# Minibinder substitutions against a Cyclobacterium sigma-24 subunit

The target is the ECF-subfamily sigma-24 subunit of RNA polymerase from Cyclobacterium.

Target sequence: MKTKEFKERVISMSDRLYPMVSRMLGNAANAEDAIQEIMIKLWERRRQIKNHPNLPAFIFLTARNYCLDVIKKKKPPEDQYDAKTQLLASEPEHDSYEWQELKRNIAEVLEGLPEQQKEVMIMRDLDGMEFIEIAELTKLRVDHIRVLLSRARQQVAKELQKTYSYGKGDI

Starting binder: MLIKLAKKLLKQIKKLMKADPLSPEIFADMFSLVLGLARVVRSPSHSPETRKKVKKIKEDVAEIFAKAEKKKKKKKKKKKKKK

The predicted pose of the binder on its target:
């Protein structure tokens, strides 16, 4: 893969990677550095990945694995990071009370989902991955991913009704 | 681009809040839209003006949900007591 092709197919995905990398590392500055390192790793393998049948999925997988390695090396064993905090990480001092409460309510609903449903919904809705990319990362068929999302949406609707009232009447 | 997407998400949330009756699919759509907004907030922003506009949209969405939470609490209180 030549430099122009690499820029068009790989570097162009940097913006698509930011939501996932920022979420996993918890800091926008760390995300920018991590994406640069991820791009270096992909450049070193540019010949092997040129004909990959699902290049965007391979790029997401490479980025996720990089982030997991970073987390593993930095996270203290006794300090269990709160998944709610990681899912919706942002600058706390700039967040309004209403936004912080909304983030907490959303995180509680996500945390209550079965693991596969939570994983697929995070990949789709928080990280912005497409179904074929999710299928490659999870090794699930697209049909199964659609079922998991449908089930996740039903559970989300049930839990949100406990906290929020919309329109006329109950559901 | 980020502002445009964030404004579209806000518009869709407002539209869904006016639907009556609300189905499970509508609640799931609203949740997915809020997650989409959270994704937009975490995207890199190069302009102070862009960051300010996205922050305002974020606050507007949070206020919408805060009002919906208040309304839900009022309904529970009314249902629980008769007077």
């Amino acid at each position: 893969m030549k430099t122009k092709e690499f820029k068009e197919r790989v570097i162009s995905m940097s913006d698509r990677l930011y939501p996932m990398v920022s979420r996993m590392l918890g800091n926008a500055a760390n995300a920018e550095d991590a994406i640069q390192e991820i791009m270096i790793k992909l450049w070193e393998r540019r010949r092997q990945i040129k004909n990959h049948p699902n290049l965007p999925a391979f790029i997401f997988l490479t980025a996720r694995n990089y982030c997991l390695d970073v987390i593993k090396k930095k996270k203290p064993p006794e300090d269990q990071y709160d998944a709610k905090t990681q899912l919706l990480a942002s600058e706390p001092e700039h967040d309004s009370y209403e936004w912080q409460e909304l983030k907490r309510n959303i995180a509680e609903v996500l945390e209550g989902l079965p693991e596969q449903q939570k994983e697929v919904m995070i990949m789709r809705d928080l990280d912005g991955m497409e179904f074929i990319e999710i299928a490659e990362l999870t090794k699930l068929r697209v049909d199964h991913i659609r079922v998991l999302l449908s089930r996740a949406r039903q559970q989300v609707a049930k839990e949100l009704q406990k906290t929020y009232s919309y329109g006329k009447g109950d559901i | 681009m980020l502002i445009k997407l964030a404004k579209k998400l806000l518009k869709q949330i407002k539209k869904l809040m006016k639907a009556d009756p609300l189905s499970p699919e509508i609640f799931a759509d609203m949740f997915s839209l809020v997650l989409g907004l959270a994704r937009v907030v975490r995207s890199p922003s190069h302009s102070p003006e862009t960051r300010k506009k996205v922050k305002k949209i974020k606050e507007d969405v949070a206020e919408i949900f805060a009002k919906a939470e208040k309304k839900k609490k009022k309904k529970k209180k009314k249902k629980k007591k008769k007077k």

All structures and changes in binding described here come from computational prediction, not measurement.

## Round 1: Leu35→Gln and Ala68→Pro

Binder Leu35, in helix 2, packs against target Met121 and Asp125. Binder Ala68, in helix 3, touches target Tyr164 and Tyr166 and forms a backbone hydrogen bond with Ser165.

I'd call this pair a loser for predicted binding, so the starting design remains the running best. The variant has no reliable placement on the target. Glutamine may be too polar beside the methionine, and proline, lacking an amide hydrogen, may disrupt the helix or the backbone pairing.

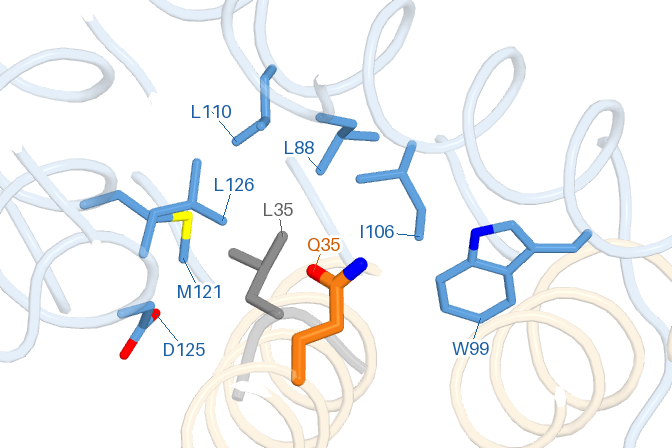
Leu35→Gln on the earlier pose near target Met121 and Asp125, with the old side chain gray, the new one orange and target residues blue. Each close-up shows one of several predicted models, with close polar atoms joined by dashes; the description keeps to bonds found in a majority of the models.

## Round 2: Pro44→Gly and Glu59→Asp

Binder Pro44 lies in a loop against target Tyr18, while Glu59, in binder helix 3, grazes target Ser96.

With these substitutions the predicted grip tightens, and both enter the running best. Gly44 hardly reaches the tyrosine, but Asp59 hydrogen-bonds to target Ser96 and binder Phe27 picks up target Leu160. Binder Arg42 loses its hydrogen bonds to the target backbone. The shorter acid or a looser loop may help, though the contacts give no clear explanation.

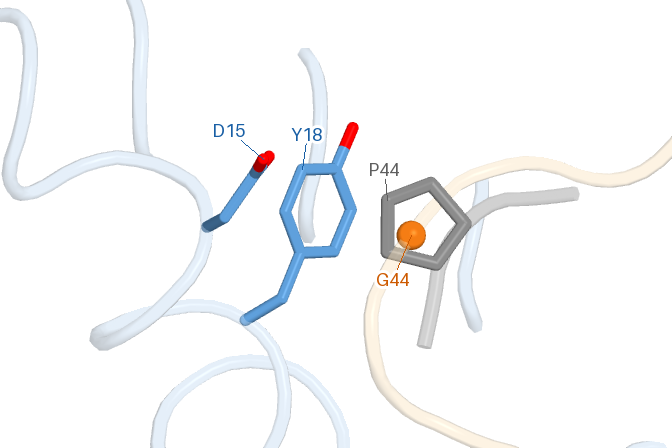
Pro44→Gly beside target Asp15 and Tyr18.

## Round 3: Ser32→Leu, Arg42→Asn, Ala68→Tyr and Glu69→Arg

In the running best, Ser32 hydrogen-bonds to target Arg153, and Arg42 rests on target Pro19, Ser22 and the like-charged Arg23. Binder Ala68 and Glu69 both touch target Tyr164.

Predicted binding improves, and all four are carried forward. Binder Leu32 packs against target Asp125 and Arg153, and Asn42 hydrogen-bonds to the backbone of target Leu87 and Ala89. Binder Tyr68 keeps the backbone bond to target Ser165, while Arg69 forms a salt bridge with target Glu101. Better charge matching at both 42 and 69 is a plausible reason, but no substitution can take sole credit.

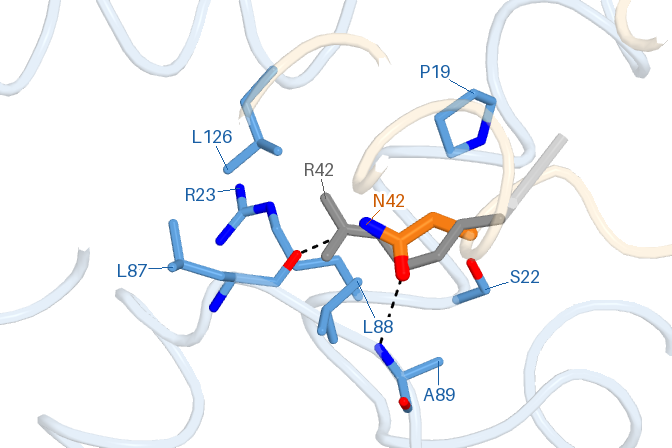
Arg42→Asn among target Pro19, Arg23, Leu87 and Ala89.

## Round 4: Val34→Ala and Asn42→Gln

Val34, in binder helix 2, packs against target Leu102 and Ile106. Binder Asn42 holds the target's Leu87–Ala89 loop.

This pair comes out a loser in predicted binding and is dropped. Binder Ala34 only brushes target Ile106, and Gln42 keeps the bond to target Ala89 but lets go of Leu87 and Leu88. Alanine is probably too small for its hydrophobic patch, and the longer amide may fit the loop less well.

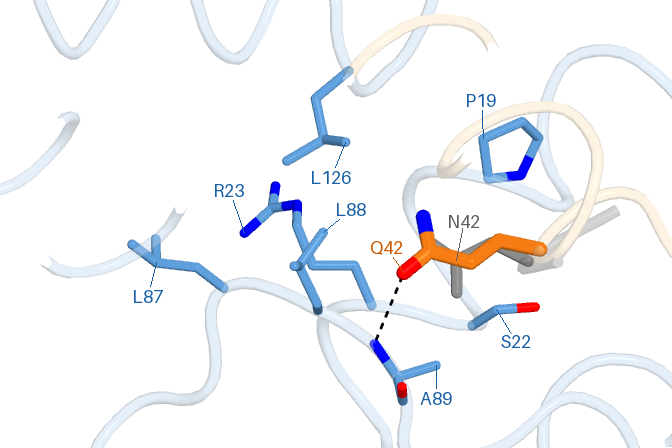
Asn42→Gln beside target Ser22, Leu87, Leu88 and Ala89.

## Round 5: Ala62→Phe, Tyr68→Phe, Lys70→Glu and Lys73→Arg

Binder Ala62 sits against target Glu98 and Trp99, and Tyr68 pairs with the target's Ser165 backbone. Binder Lys70 runs along target Gln161 to Ser165, making hydrogen bonds to the backbone, while Lys73 has no lasting contact.

The modelled grip loosens sharply, so the running best stands. The binder shifts, and none of the new residues holds the target. Phenylalanine may crowd position 62, and glutamate cannot donate a side-chain hydrogen bond as lysine can.

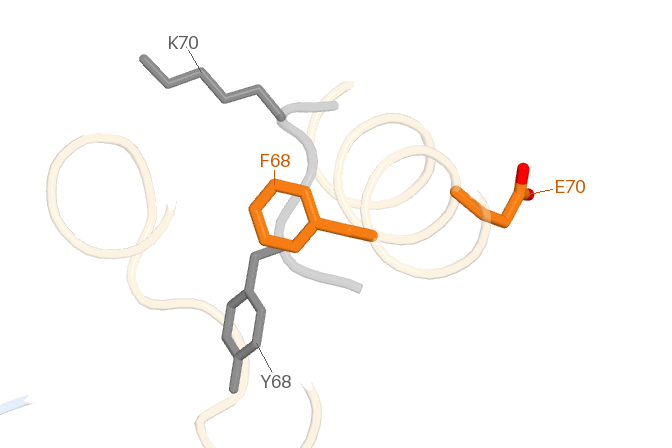
Lys70→Glu and Tyr68→Phe, with the old binder laid onto the new pose and no target residue near enough to draw.

## Round 6: Ala38→Gly and Phe65→Asn

Ala38, in binder helix 2, touches target Leu88. Phe65, in binder helix 3, packs against target Leu102 and Tyr164.

Predicted binding falls steeply, and neither is kept. No dependable pose emerges. Glycine tends to destabilize helices, and asparagine replaces a broad nonpolar ring with a small polar group, so either could be responsible.

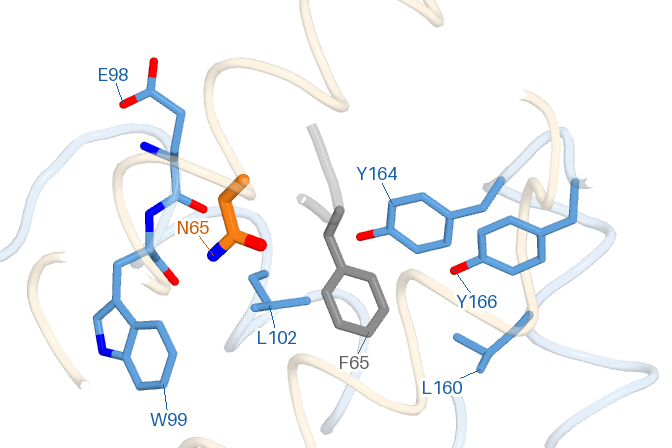
Phe65→Asn on the earlier pose, near target Leu102 and Tyr164.

## Round 7: Phe31→Met and Lys55→Glu

Phe31, in binder helix 2, fills a pocket of target Ile106, Val109, Leu110, Met121, Val156 and Leu160. Binder Lys55 skims target Glu93 and His94.

I'd count these a predicted loser, leaving the running best unchanged. Binder Met31 no longer reaches target Ile106, Val109 or Leu110, and Glu55 lands near target Asp95. An underfilled pocket and charge repulsion probably both contribute.

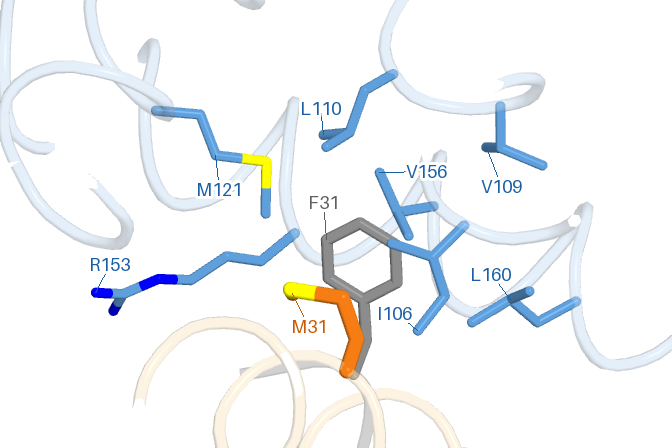
Phe31→Met among target Ile106, Leu110, Met121 and Leu160.

## Round 8: Asn42→Trp, Asp59→Gln, Tyr68→Trp and Lys70→Asp

Binder Asn42 bonds to the target's Leu87–Ala89 loop, and Asp59 now only grazes target Ser96. Binder Tyr68 and Lys70 hold the target backbone around Ser165.

The expected grip weakens, and the set is discarded. In a shifted pose, binder Trp42 reaches target Trp99, Lys103 and Leu126 but abandons the loop, while the other new residues make no stable contact. The added packing apparently cannot repay the lost hydrogen bonds.

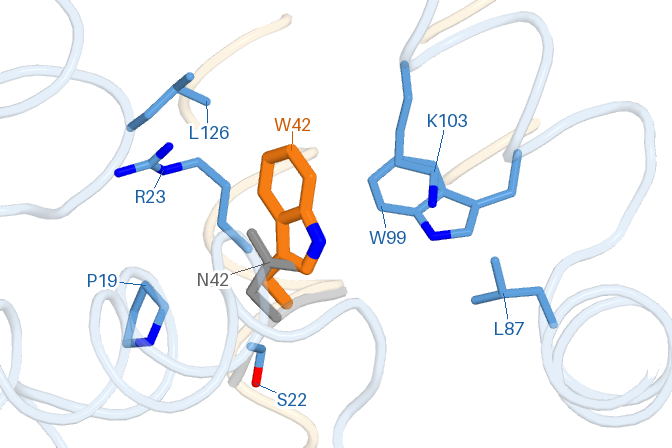
Asn42→Trp among target Pro19, Trp99, Lys103 and Leu126.

## Round 9: Phe31→Ile and Gly44→Pro

Binder Phe31 occupies the target's hydrophobic pocket, and Gly44 scarcely meets target Tyr18.

Computed binding is reduced, so neither is retained. The pose moves and binder Pro44 regains target Tyr18, but Ile31 touches only target Leu160. As with methionine, a nonpolar side chain without the ring's size and shape seems insufficient here.

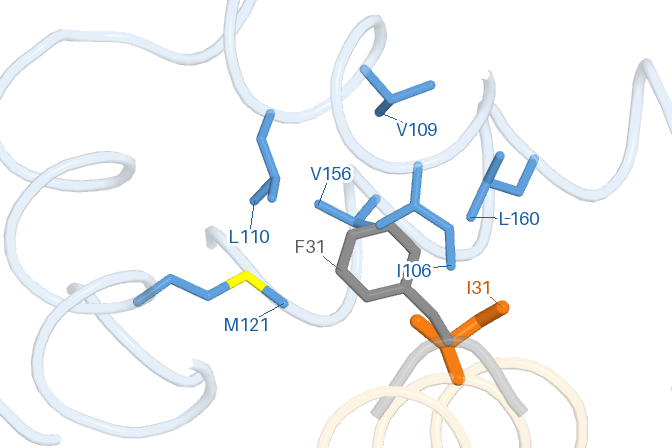
Phe31→Ile among target Ile106, Met121, Val156 and Leu160.

## Round 10: Gly36→Asp, Arg39→Ala, Lys52→Tyr and Phe65→Met

In binder helix 2, Gly36 lies just beside target Asp125, and Arg39 packs against target Pro19, Leu126 and Gly128. In binder helix 3, Lys52 has no persistent contact, and Phe65 covers target Leu102 and Tyr164.

I'd call this set a heavy loser for predicted binding, and it goes no further. The binder finds no convincing pose. Possible causes include an acid placed beside target Asp125, the lost arginine packing and, again, removal of the ring at binder position 65.

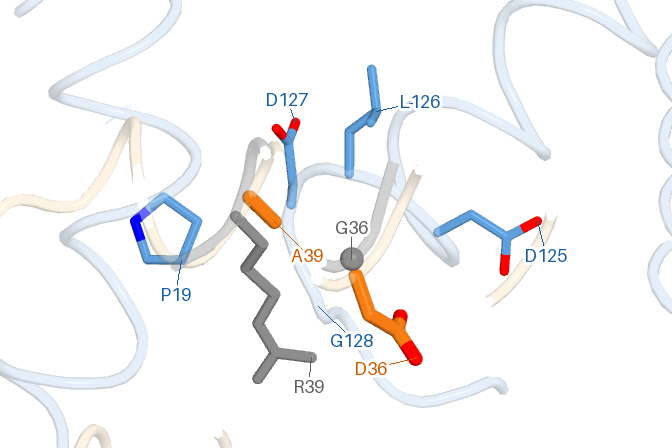
Arg39→Ala and Gly36→Asp near target Pro19, Asp125 and Leu126.

## Round 11: Val34→Ala and Lys55→Leu

Binder Val34 contacts target Leu102 and Ile106, while Lys55 lightly touches target Glu93 and His94.

The predicted hold becomes much looser, and the running best stays. The pose is too uncertain to read contacts from. Both variants with Ala34 fare worse, consistent with a need for valine's bulk, but so do both that remove Lys55 from beside an acidic stretch of the target.

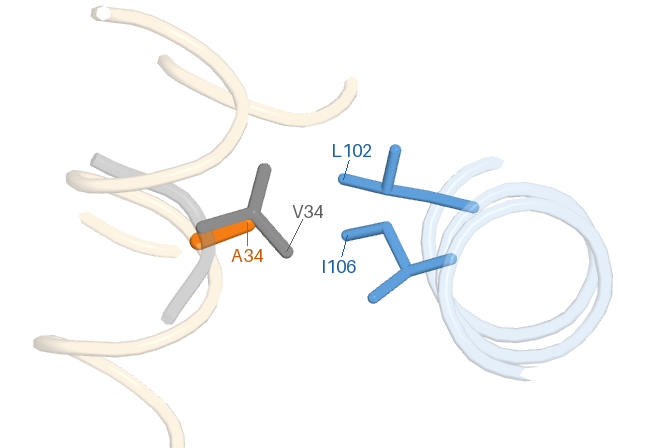
Val34→Ala beside target Leu102 and Ile106.

## Round 12: Met30→Leu and Arg69→Ile

Met30, in binder helix 2, has no steady partner on the target. Arg69, in a binder loop, packs against target Tyr164 and forms the salt bridge with Glu101.

Modelled binding declines, and the pair is set aside. Binder Leu30 also makes no stable contact, and Ile69 keeps only the tyrosine. The missing salt bridge is the likeliest cost, although a change within the binder at position 30 could matter.

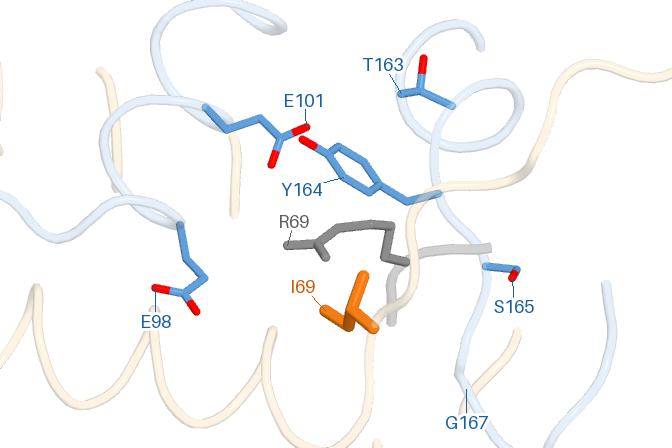
Arg69→Ile near target Glu101 and Tyr164.

## Round 13: Phe27→Leu and Leu37→Val

Both lie in binder helix 2, with Phe27 against target Leu160 and Tyr166, and Leu37 against target Trp99.

I'd call this pair a winner for predicted binding, and it joins the running best. Binder Leu27 now packs against target Ala157 and Gln161, while Val37 keeps the tryptophan. Smaller nonpolar side chains may let the helix seat more comfortably, though the contacts alone don't establish that.

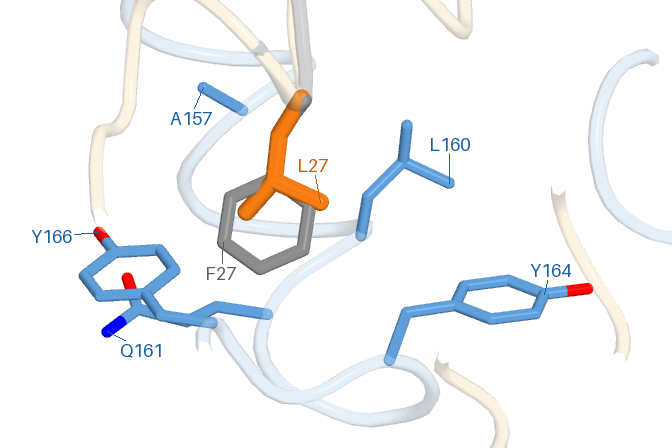
Phe27→Leu among target Ala157, Leu160, Gln161 and Tyr166.

## Round 14: Lys72→Leu and Lys74→Glu

Neither lysine, both in the binder's basic tail, has a lasting contact with the target.

The computed grip slackens, so both lysines stay. Binder Leu72 reaches target Tyr164 and Glu74 touches nothing consistently, while binder Val41 and Lys58 lose target Glu91. These distant losses have no obvious local cause.

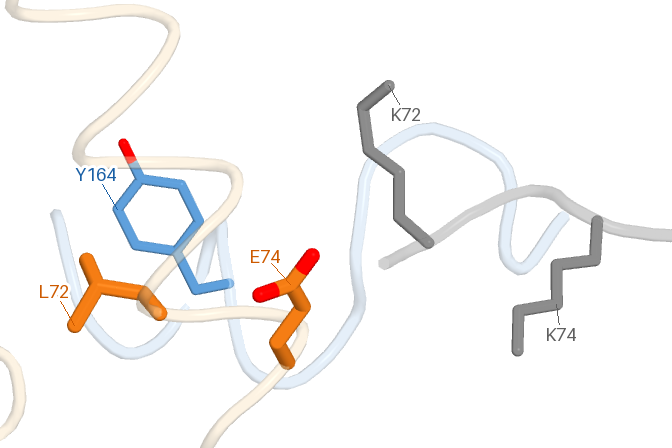
Lys72→Leu and Lys74→Glu near target Tyr164, with the old binder laid onto the new pose.

## Round 15: Lys8→Ala and Lys72→Leu

Binder Lys8, in helix 1, and Lys72 both lack steady contacts with the target.

Predicted binding is greatly reduced, and neither is adopted. Binder Leu72 again meets target Tyr164, but the pose shifts, separating binder Phe31, Val34 and Val37 from target Met121, Leu102 and Trp99, respectively. The new contact may pull the binder out of register, though Leu72 is never tested alone.

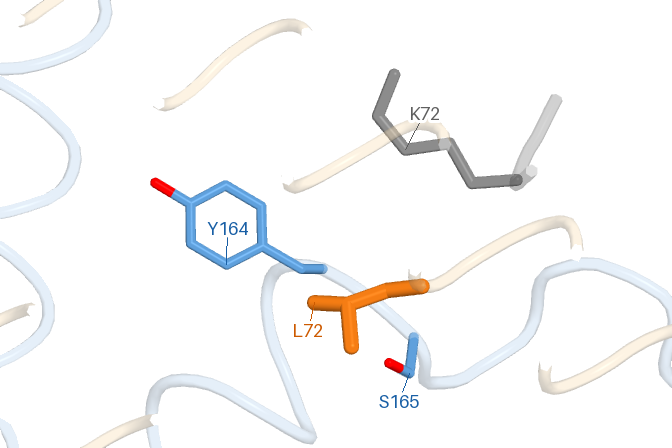
Lys72→Leu near target Tyr164 and Ser165, with the old binder laid onto the new pose.

## The overall best and what this target wants

The best design comes from round 13 and carries Phe27→Leu, Ser32→Leu, Leu37→Val, Arg42→Asn, Pro44→Gly, Glu59→Asp, Ala68→Tyr and Glu69→Arg. Its interface is confidently modelled, and its predicted binding is far better than the starting design's.

Final binder: MLIKLAKKLLKQIKKLMKADPLSPEILADMFLLVLGVARVVNSGSHSPETRKKVKKIKDDVAEIFAKYRKKKKKKKKKKKKKK

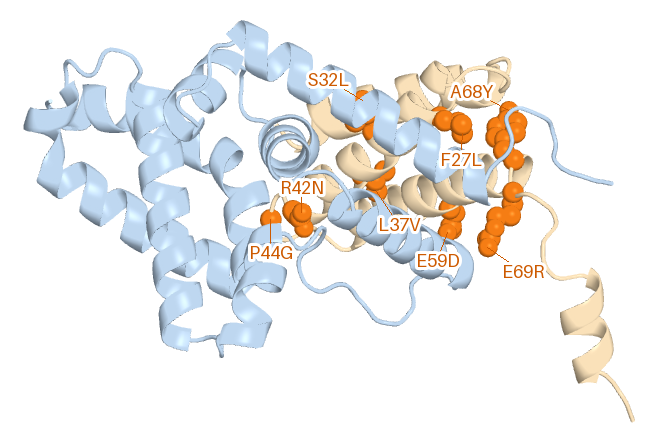
The final complex, with the target pale blue, the binder pale orange and side chains that differ from the start as orange spheres.

The predictions favor a nonpolar face on binder helices 2 and 3. Phe31 fills the pocket between target Ile106, Met121 and Leu160, and Phe65 covers target Leu102 and Tyr164. Medium-sized aliphatic residues at binder positions 27, 32, 34, 35 and 37 complete the face, with alanine at 38 and 62.

Around that core, they favor binder Asn42 against the target's Leu87–Ala89 backbone and Arg39 against target Pro19 and Leu126. They also favor positive charges at binder 58, facing target Glu91 and Asp95, and at 69, facing target Glu101. Binder Tyr68 and Lys70 secure the target backbone from Gln161 to Ser165.

Since substitutions always come in groups, the warnings are inferences. The predictions argue against replacing the binder's rings at 31 and 65, shrinking Val34, or putting acids at 36, 55 or 70. They also discourage proline at 68 and new contacts, like those of Trp42 or Leu72, that come at the expense of core packing or established polar interactions.